The target is immunity protein 51 of a polymorphic toxin system from Actinomycetes, or possibly one domain of that protein.

Target sequence: MAERMTLGEVEGSHSLSFDCGDLPVDDVIVAAGHEPNGYFWEGVAHLVAPDLVPQLELDSEGGMFCAYGPRGVLEGLRRLLKPYLEDGPRIARLIATAESSGFEFPD

Starting binder, a helical miniprotein of 86 residues: SAFEEEAERRVDNALDFLRGLVSPEEVAEFRRDALELVRRNPDLAEEVKQHLLFLRYIFRKNGGDYEEFRARFDELLAEARELAAQ

The site is a face of strands bearing target residues such as Val10, Asp19, Met64 and Tyr68, bordered by loops carrying Glu11, Asp22, Glu57, Asp59 and Glu61. All structures and outcomes here come from computation, with no experiment behind them. Each trial edits the baseline, the best design so far, and is ranked against it.

## Trial 1: positions 53, 56 and 60

Leu53Lys, Arg56Phe and Arg60Lys, all in helix 3, rank far lower than the starting design. In the baseline, Leu53 rests on target Met64, Arg56 forms salt bridges with target Asp59 and Glu61, and Arg60 also pairs with that aspartate. The variant has no reliable predicted placement, so its contacts are unknown. It plausibly suffers from putting a charge on a hydrophobic spot while removing one beside an acidic loop.

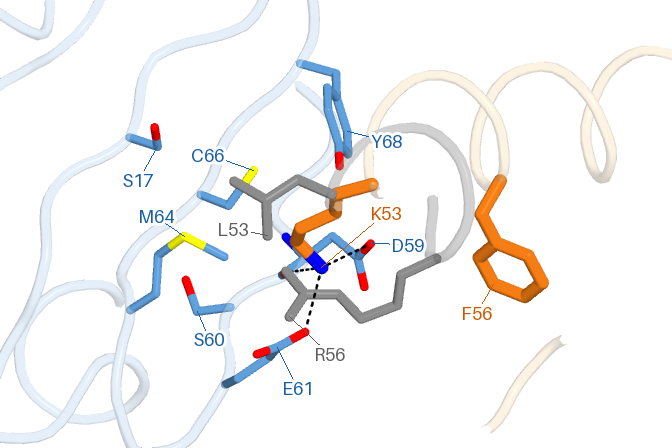
Leu53Lys and Arg56Phe near target Asp59, Glu61 and Met64, with old side chains gray, new ones orange and target residues blue. Throughout, dashed lines are the polar contacts of just the one model drawn; the text counts only contacts that most of the models share.

## Trial 2: positions 49 and 54

Lys49Phe and Phe54Tyr, in helix 3, rank higher and form the new baseline. Tyr54 keeps the old ring's packing against target Val10, Glu11 and Ser13 and adds a hydrogen bond to Glu11. Phe49 gives up the lysine's contacts with target Asp19 and Met64. In helix 1, Arg9 replaces Arg10 as the partner of that aspartate, and Asn13 now bonds to it too. The new hydrogen bonds may explain the gain, but neither edit is tested alone.

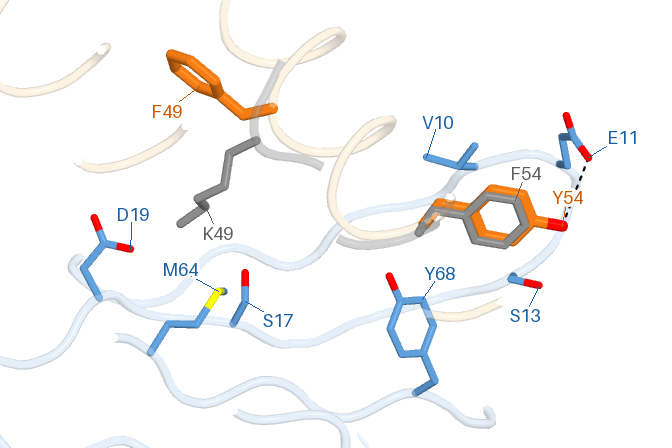
Phe54Tyr and Lys49Phe with target Val10, Glu11, Ser13, Asp19 and Met64.

## Trial 3: positions 50, 53 and 56

With Gln50Glu, Leu53Arg and Arg56Ile in helix 3, the design ranks far lower. Gln50 only grazes the target's strands in the baseline, whereas Leu53 covers target Met64 and Arg56 pairs with target Asp59. No dependable complex emerges, perhaps because position 53 again becomes charged and position 56 neutral.

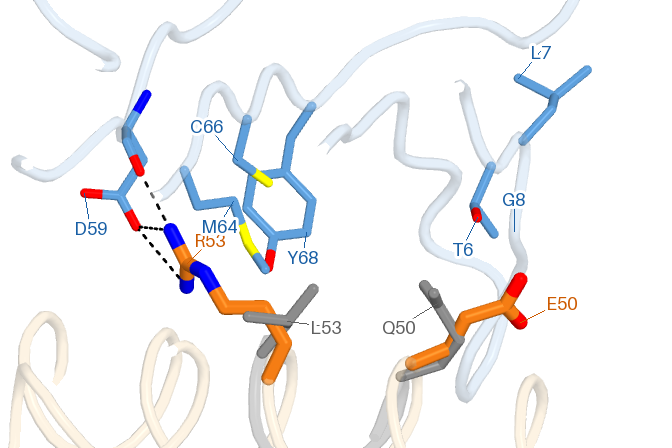
Leu53Arg and Gln50Glu near target Thr6, Gly8, Met64 and Tyr68.

## Trial 4: positions 53 and 72

Leu53Ala and Arg72Trp rank far lower, and the binder's position becomes uncertain. Alanine is probably too short to cover target Met64 as leucine does. Tryptophan, in helix 4, cannot keep the salt bridge from Arg72 to target Glu11. Either loss could matter.

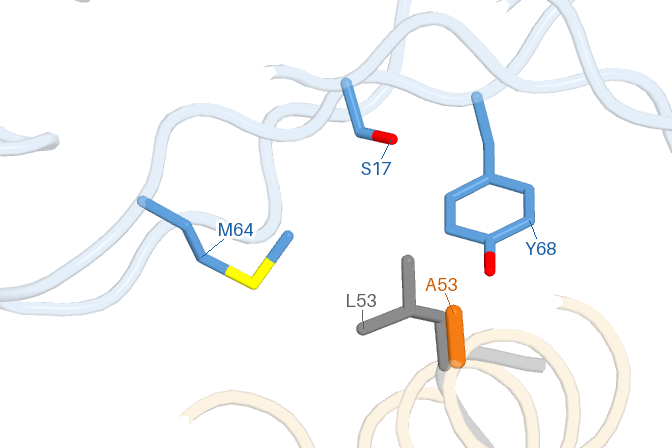
Leu53Ala overlaid on the baseline pose, beside target Ser17, Met64 and Tyr68.

## Trial 5: positions 9, 17 and 54

The combination of Arg9Lys, Phe17His and Tyr54Glu ranks far lower, with no trustworthy pose. In helix 1, baseline Arg9 pairs with target Asp19, and Phe17 just brushes target Glu61. Tyr54Glu looks the harshest edit, since it replaces a ring lying on target Val10 and Glu11 with an acid likely to repel that glutamate.

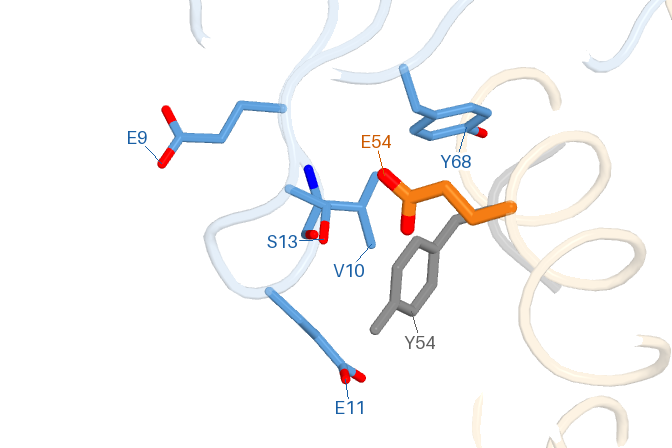
Tyr54Glu overlaid on the baseline pose, beside target Val10, Glu11 and Ser13.

## Trial 6: positions 13, 53 and 57

Asn13Arg, Leu53Glu and Tyr57Glu also rank far lower and leave the docking unresolved. Baseline Asn13 hydrogen-bonds to target Asp19 and the backbone of Gly63, where arginine may be too long. Tyr57, in helix 3, lies against target Glu57, Asp59 and Tyr68. Glutamates at binder positions 53 and 57 would trade packing for negative charge near an acidic loop.

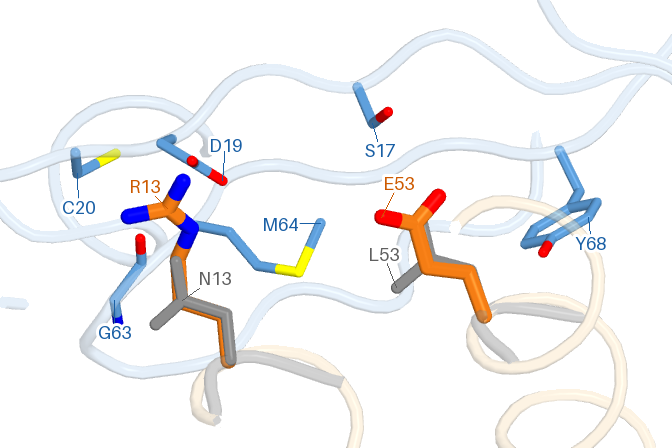
Asn13Arg and Leu53Glu overlaid on the baseline pose, near target Asp19, Gly63 and Met64.

## Trial 7: positions 10 and 46

Arg10Glu in helix 1 and Glu46Gln in helix 3 rank lower. The old side chains touch the target only lightly, at Asp19 and Thr6 respectively. The binder's Glu10 now sits near target Asp19, and Gln46 makes no lasting contact. Repulsion between the acids is a likely cost.

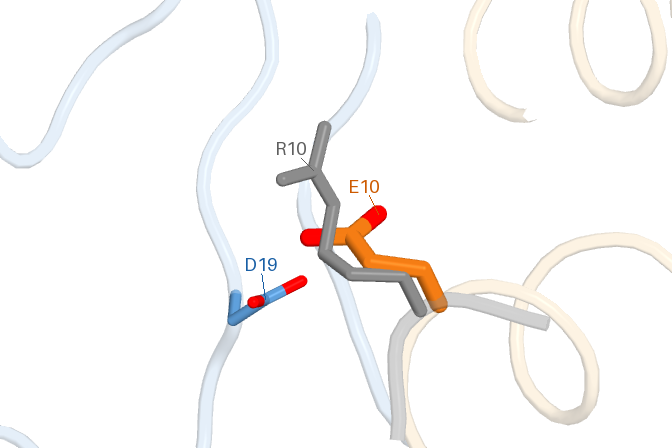
Arg10Glu beside target Asp19.

## Trial 8: positions 10, 56 and 60

A design carrying Arg10Glu, Arg56Ser and Arg60Lys ranks far lower and cannot be placed with confidence. Baseline Arg56 and Arg60 together engage target Asp59 and Glu61. Serine lacks the reach and charge for this, and lysine offers fewer hydrogen-bond donors. Arg10Glu is shared with the milder drop in trial 7, which suggests that the helix 3 edits add to the damage.

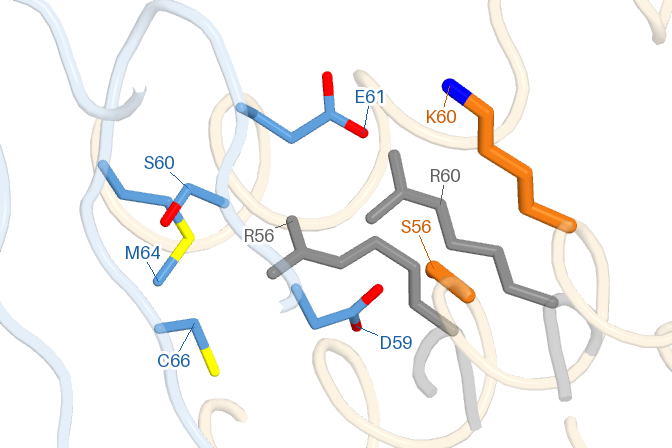
Arg56Ser and Arg60Lys overlaid on the baseline pose, near target Asp59, Ser60 and Glu61.

## Trial 9: positions 53 and 56

Leu53Glu with Arg56Leu ranks far lower, again without a settled pose. The pair puts an acid where leucine meets target Met64, and a hydrocarbon where arginine meets target Asp59. Both seem mismatched to their surroundings.

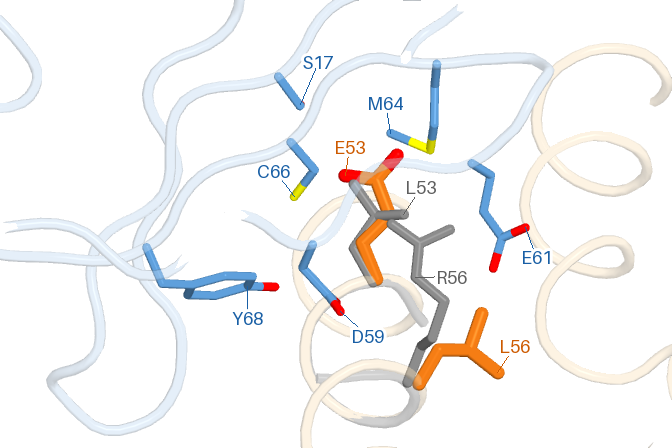
Leu53Glu and Arg56Leu overlaid on the baseline pose, near target Asp59, Glu61 and Met64.

## Trial 10: positions 10, 53 and 60

Arg10Lys, Leu53Val and Arg60Glu together rank far lower, and no clear binding mode is predicted. Arg10Lys keeps the charge near target Asp19. Valine is shorter than leucine and less suited to a helix, so it may fit target Met64 poorly. Arg60Glu would turn salt bridges with target Asp59 and Glu61 into repulsion.

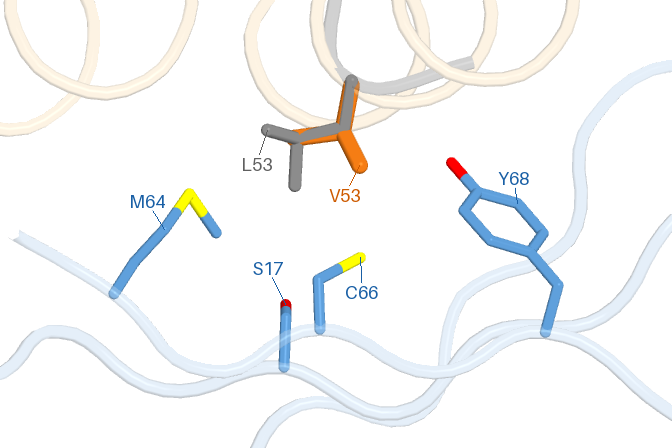
Leu53Val overlaid on the baseline pose, near target Met64, Cys66 and Tyr68.

## Trial 11: positions 57, 61 and 72

After Tyr57Phe, Lys61Gln and Arg72Met, the design ranks far lower and its placement is unreliable. In the baseline, target Glu57 takes a hydrogen bond from the binder's Tyr57 and a salt bridge from Lys61, both in helix 3. The edits remove that hydroxyl and that charge, along with the charge that pairs with target Glu11.

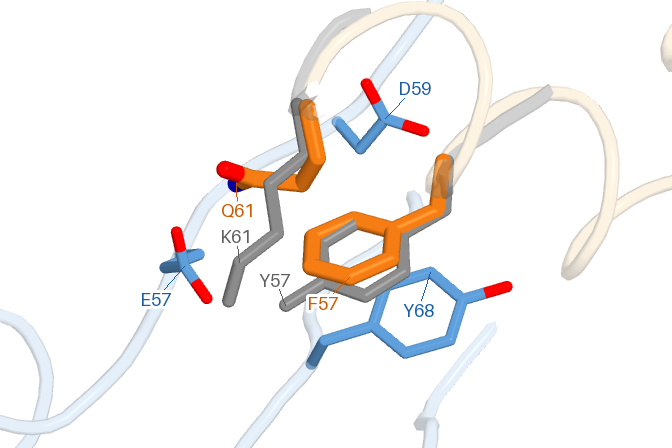
Tyr57Phe and Lys61Gln overlaid on the baseline pose, near target Glu57, Asp59 and Tyr68.

## Trial 12: positions 10, 57 and 61

Arg10Ile, Tyr57Phe and Lys61Gly rank far lower, with no convincing complex. This time Arg72 is intact, but target Glu57 again loses its polar partners, suggesting that an aromatic ring alone does not satisfy it. Glycine may also loosen helix 3, and isoleucine removes a positive charge near target Asp19.

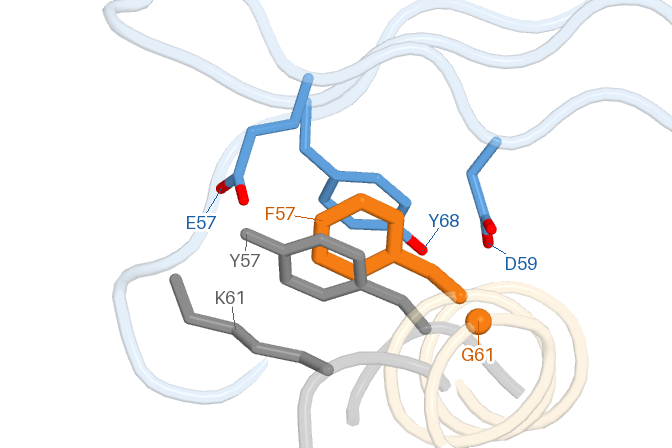
Tyr57Phe and Lys61Gly overlaid on the baseline pose, near target Glu57, Asp59 and Tyr68.

## Trial 13: positions 10, 17 and 57

The set of Arg10Pro, Phe17Tyr and Tyr57Gly ranks far lower and yields no firm pose. Glycine removes the whole side chain that lies on target Glu57, Asp59 and Tyr68. Positions 10 and 17 contribute little direct contact, but proline could distort helix 1, so the fold may suffer too.

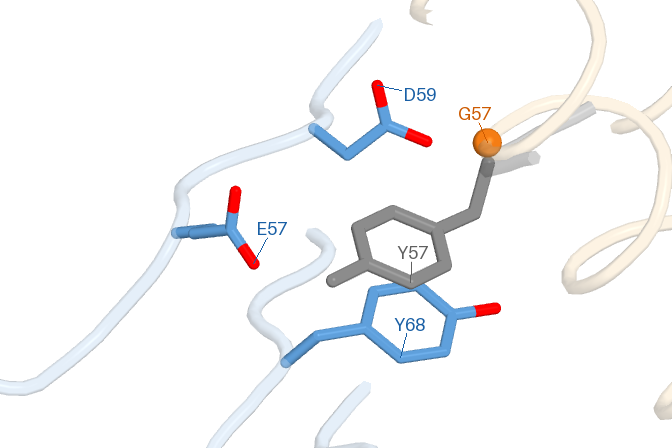
Tyr57Gly overlaid on the baseline pose, near target Glu57, Asp59 and Tyr68.

## Trial 14: positions 9 and 10

Arg9Pro and Arg10Phe rank far lower. Neither new residue keeps steady contact with the target, so the salt bridge from Arg9 to target Asp19 is gone. Asn13 also loses its bonds to target Asp19 and Gly63. The binder's Arg81 pairs with the aspartate instead, hinting that the binder has shifted and helix 1 has disengaged.

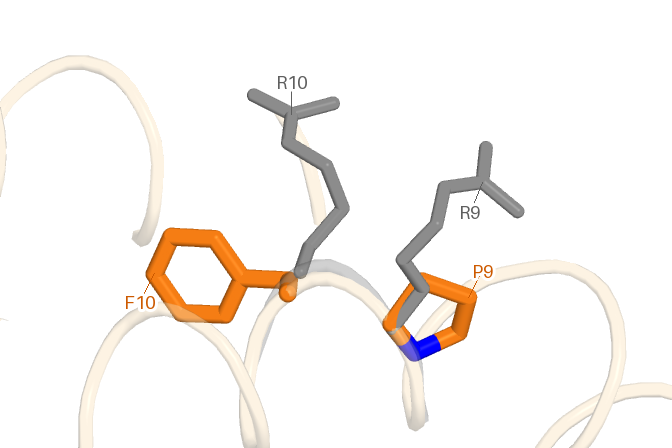
Arg9Pro and Arg10Phe with the old binder overlaid on the new pose, and no target residue close enough to draw.

## Trial 15: positions 50, 54 and 57

With Gln50Tyr, Tyr54Trp and Tyr57Val along helix 3, the design ranks far lower and its pose is in doubt. The larger rings may crowd the strands around target Val10. Valine could neither match the packing of Tyr57 nor bond to target Glu57.

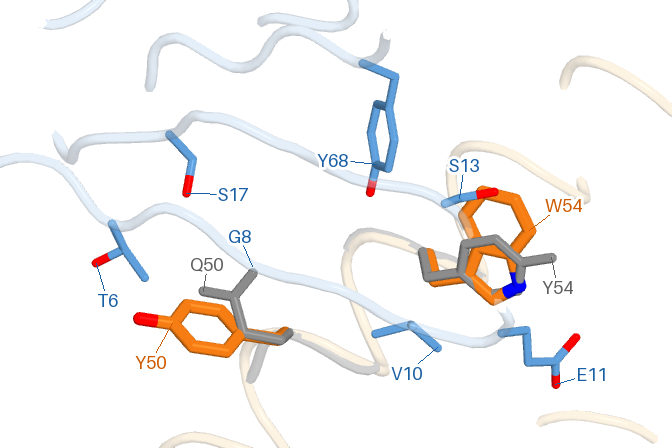
Tyr54Trp and Gln50Tyr overlaid on the baseline pose, near target Thr6, Val10, Glu11 and Ser13.

## Trial 16: positions 38, 49 and 51

Val38Ala, Phe49Lys and His51Arg rank far higher, and all three carry forward. Restoring Lys49 brings back its salt bridge to target Asp19 and its packing on Met64, where phenylalanine makes no steady contact. Arg51, in helix 3, lies on target Val10 as histidine does, and its charge may suit this acidic surface. Position 38, in helix 2, has no steady target contact either way.

Meanwhile, Arg9 loses its salt bridge to target Asp19 and Tyr54 its hydrogen bond to target Glu11, so neither seems essential. Lys49 offers the most visible explanation for the gain, though it is not isolated.

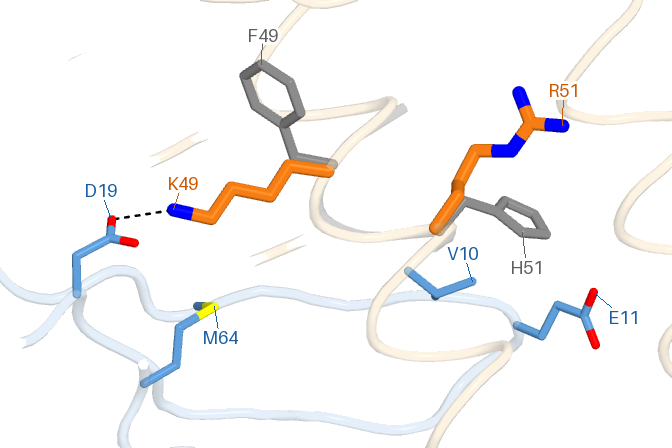
His51Arg and Phe49Lys with target Val10, Glu11, Asp19 and Met64.

## Trial 17: positions 60 and 72

Arg60Asn and Arg72Tyr rank lower than the new baseline. Asn60 manages a hydrogen bond to target Asp59 in place of salt bridges to Asp59 and Glu61. Tyr72 no longer holds target Glu11, and Asn13 loses contact with target Asp19 and Met64. Neutral polar groups appear to be poorer partners for these acidic loops.

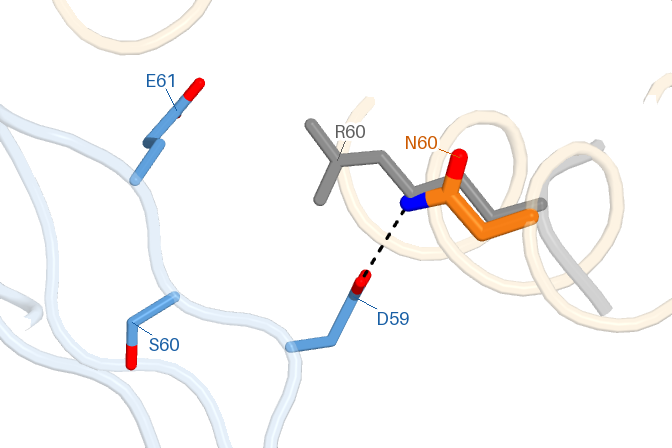
Arg60Asn beside target Asp59, Ser60 and Glu61.

## Trial 18: positions 77 and 80

Leu77Arg and Ala80Leu rank about level with the baseline and are not kept. Neither helix 4 position has steady contact with the target, before or after. Glu46 stops packing against target Thr6 and Gln50 loses its bond to target Ser17, at no evident cost.

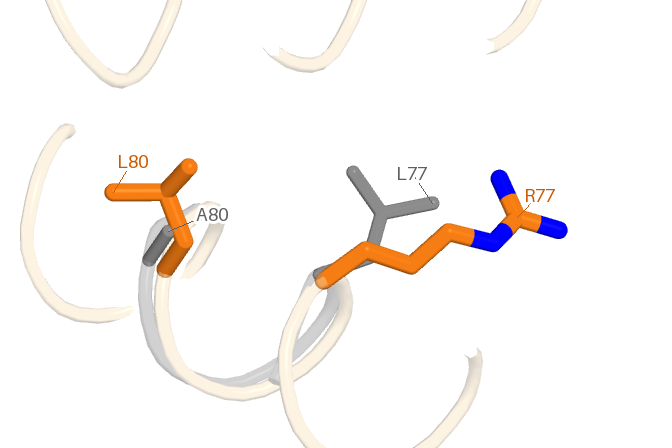
Leu77Arg and Ala80Leu, with no target residue close enough to draw.

## The final design and the site's preferences

The best design comes from trial 16. It ranks far higher than the start, has a confidently predicted interface, and differs by Val38Ala, His51Arg and Phe54Tyr.

Final sequence: SAFEEEAERRVDNALDFLRGLVSPEEVAEFRRDALELARRNPDLAEEVKQRLLYLRYIFRKNGGDYEEFRARFDELLAEARELAAQ

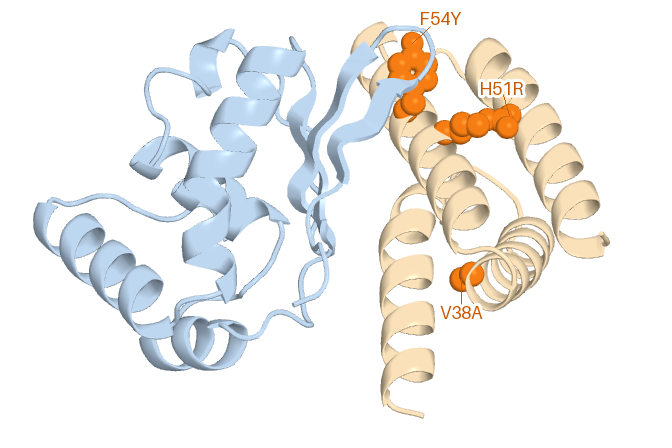
The final complex, with the target pale blue, the binder pale orange and side chains that differ from the start as orange spheres.

The predictions favor a helix 3 that packs on the strands and offers positive charge to the surrounding acids, though grouped edits leave each residue's role an inference. For packing, they favor Leu53 on target Met64 and an aromatic ring at position 54 on target Val10, with Arg51 alongside. The binder's Tyr57 supplies both a ring against target Tyr68 and a hydroxyl for target Glu57.

Around this core, the favored pairings are Lys49 with target Asp19, Arg56 and Arg60 with target Asp59 and Glu61, Lys61 with target Glu57, and Arg72 with target Glu11. Helix 1 adds hydrogen bonds from Asn13 and arginines near target Asp19 and Asp22.

The predictions weigh against charging or shortening Leu53, stripping the hydroxyl or ring from Tyr57, and neutralizing the arginines that face the acidic loops. They also disfavor new acids opposite the target's carboxylates and proline within helix 1.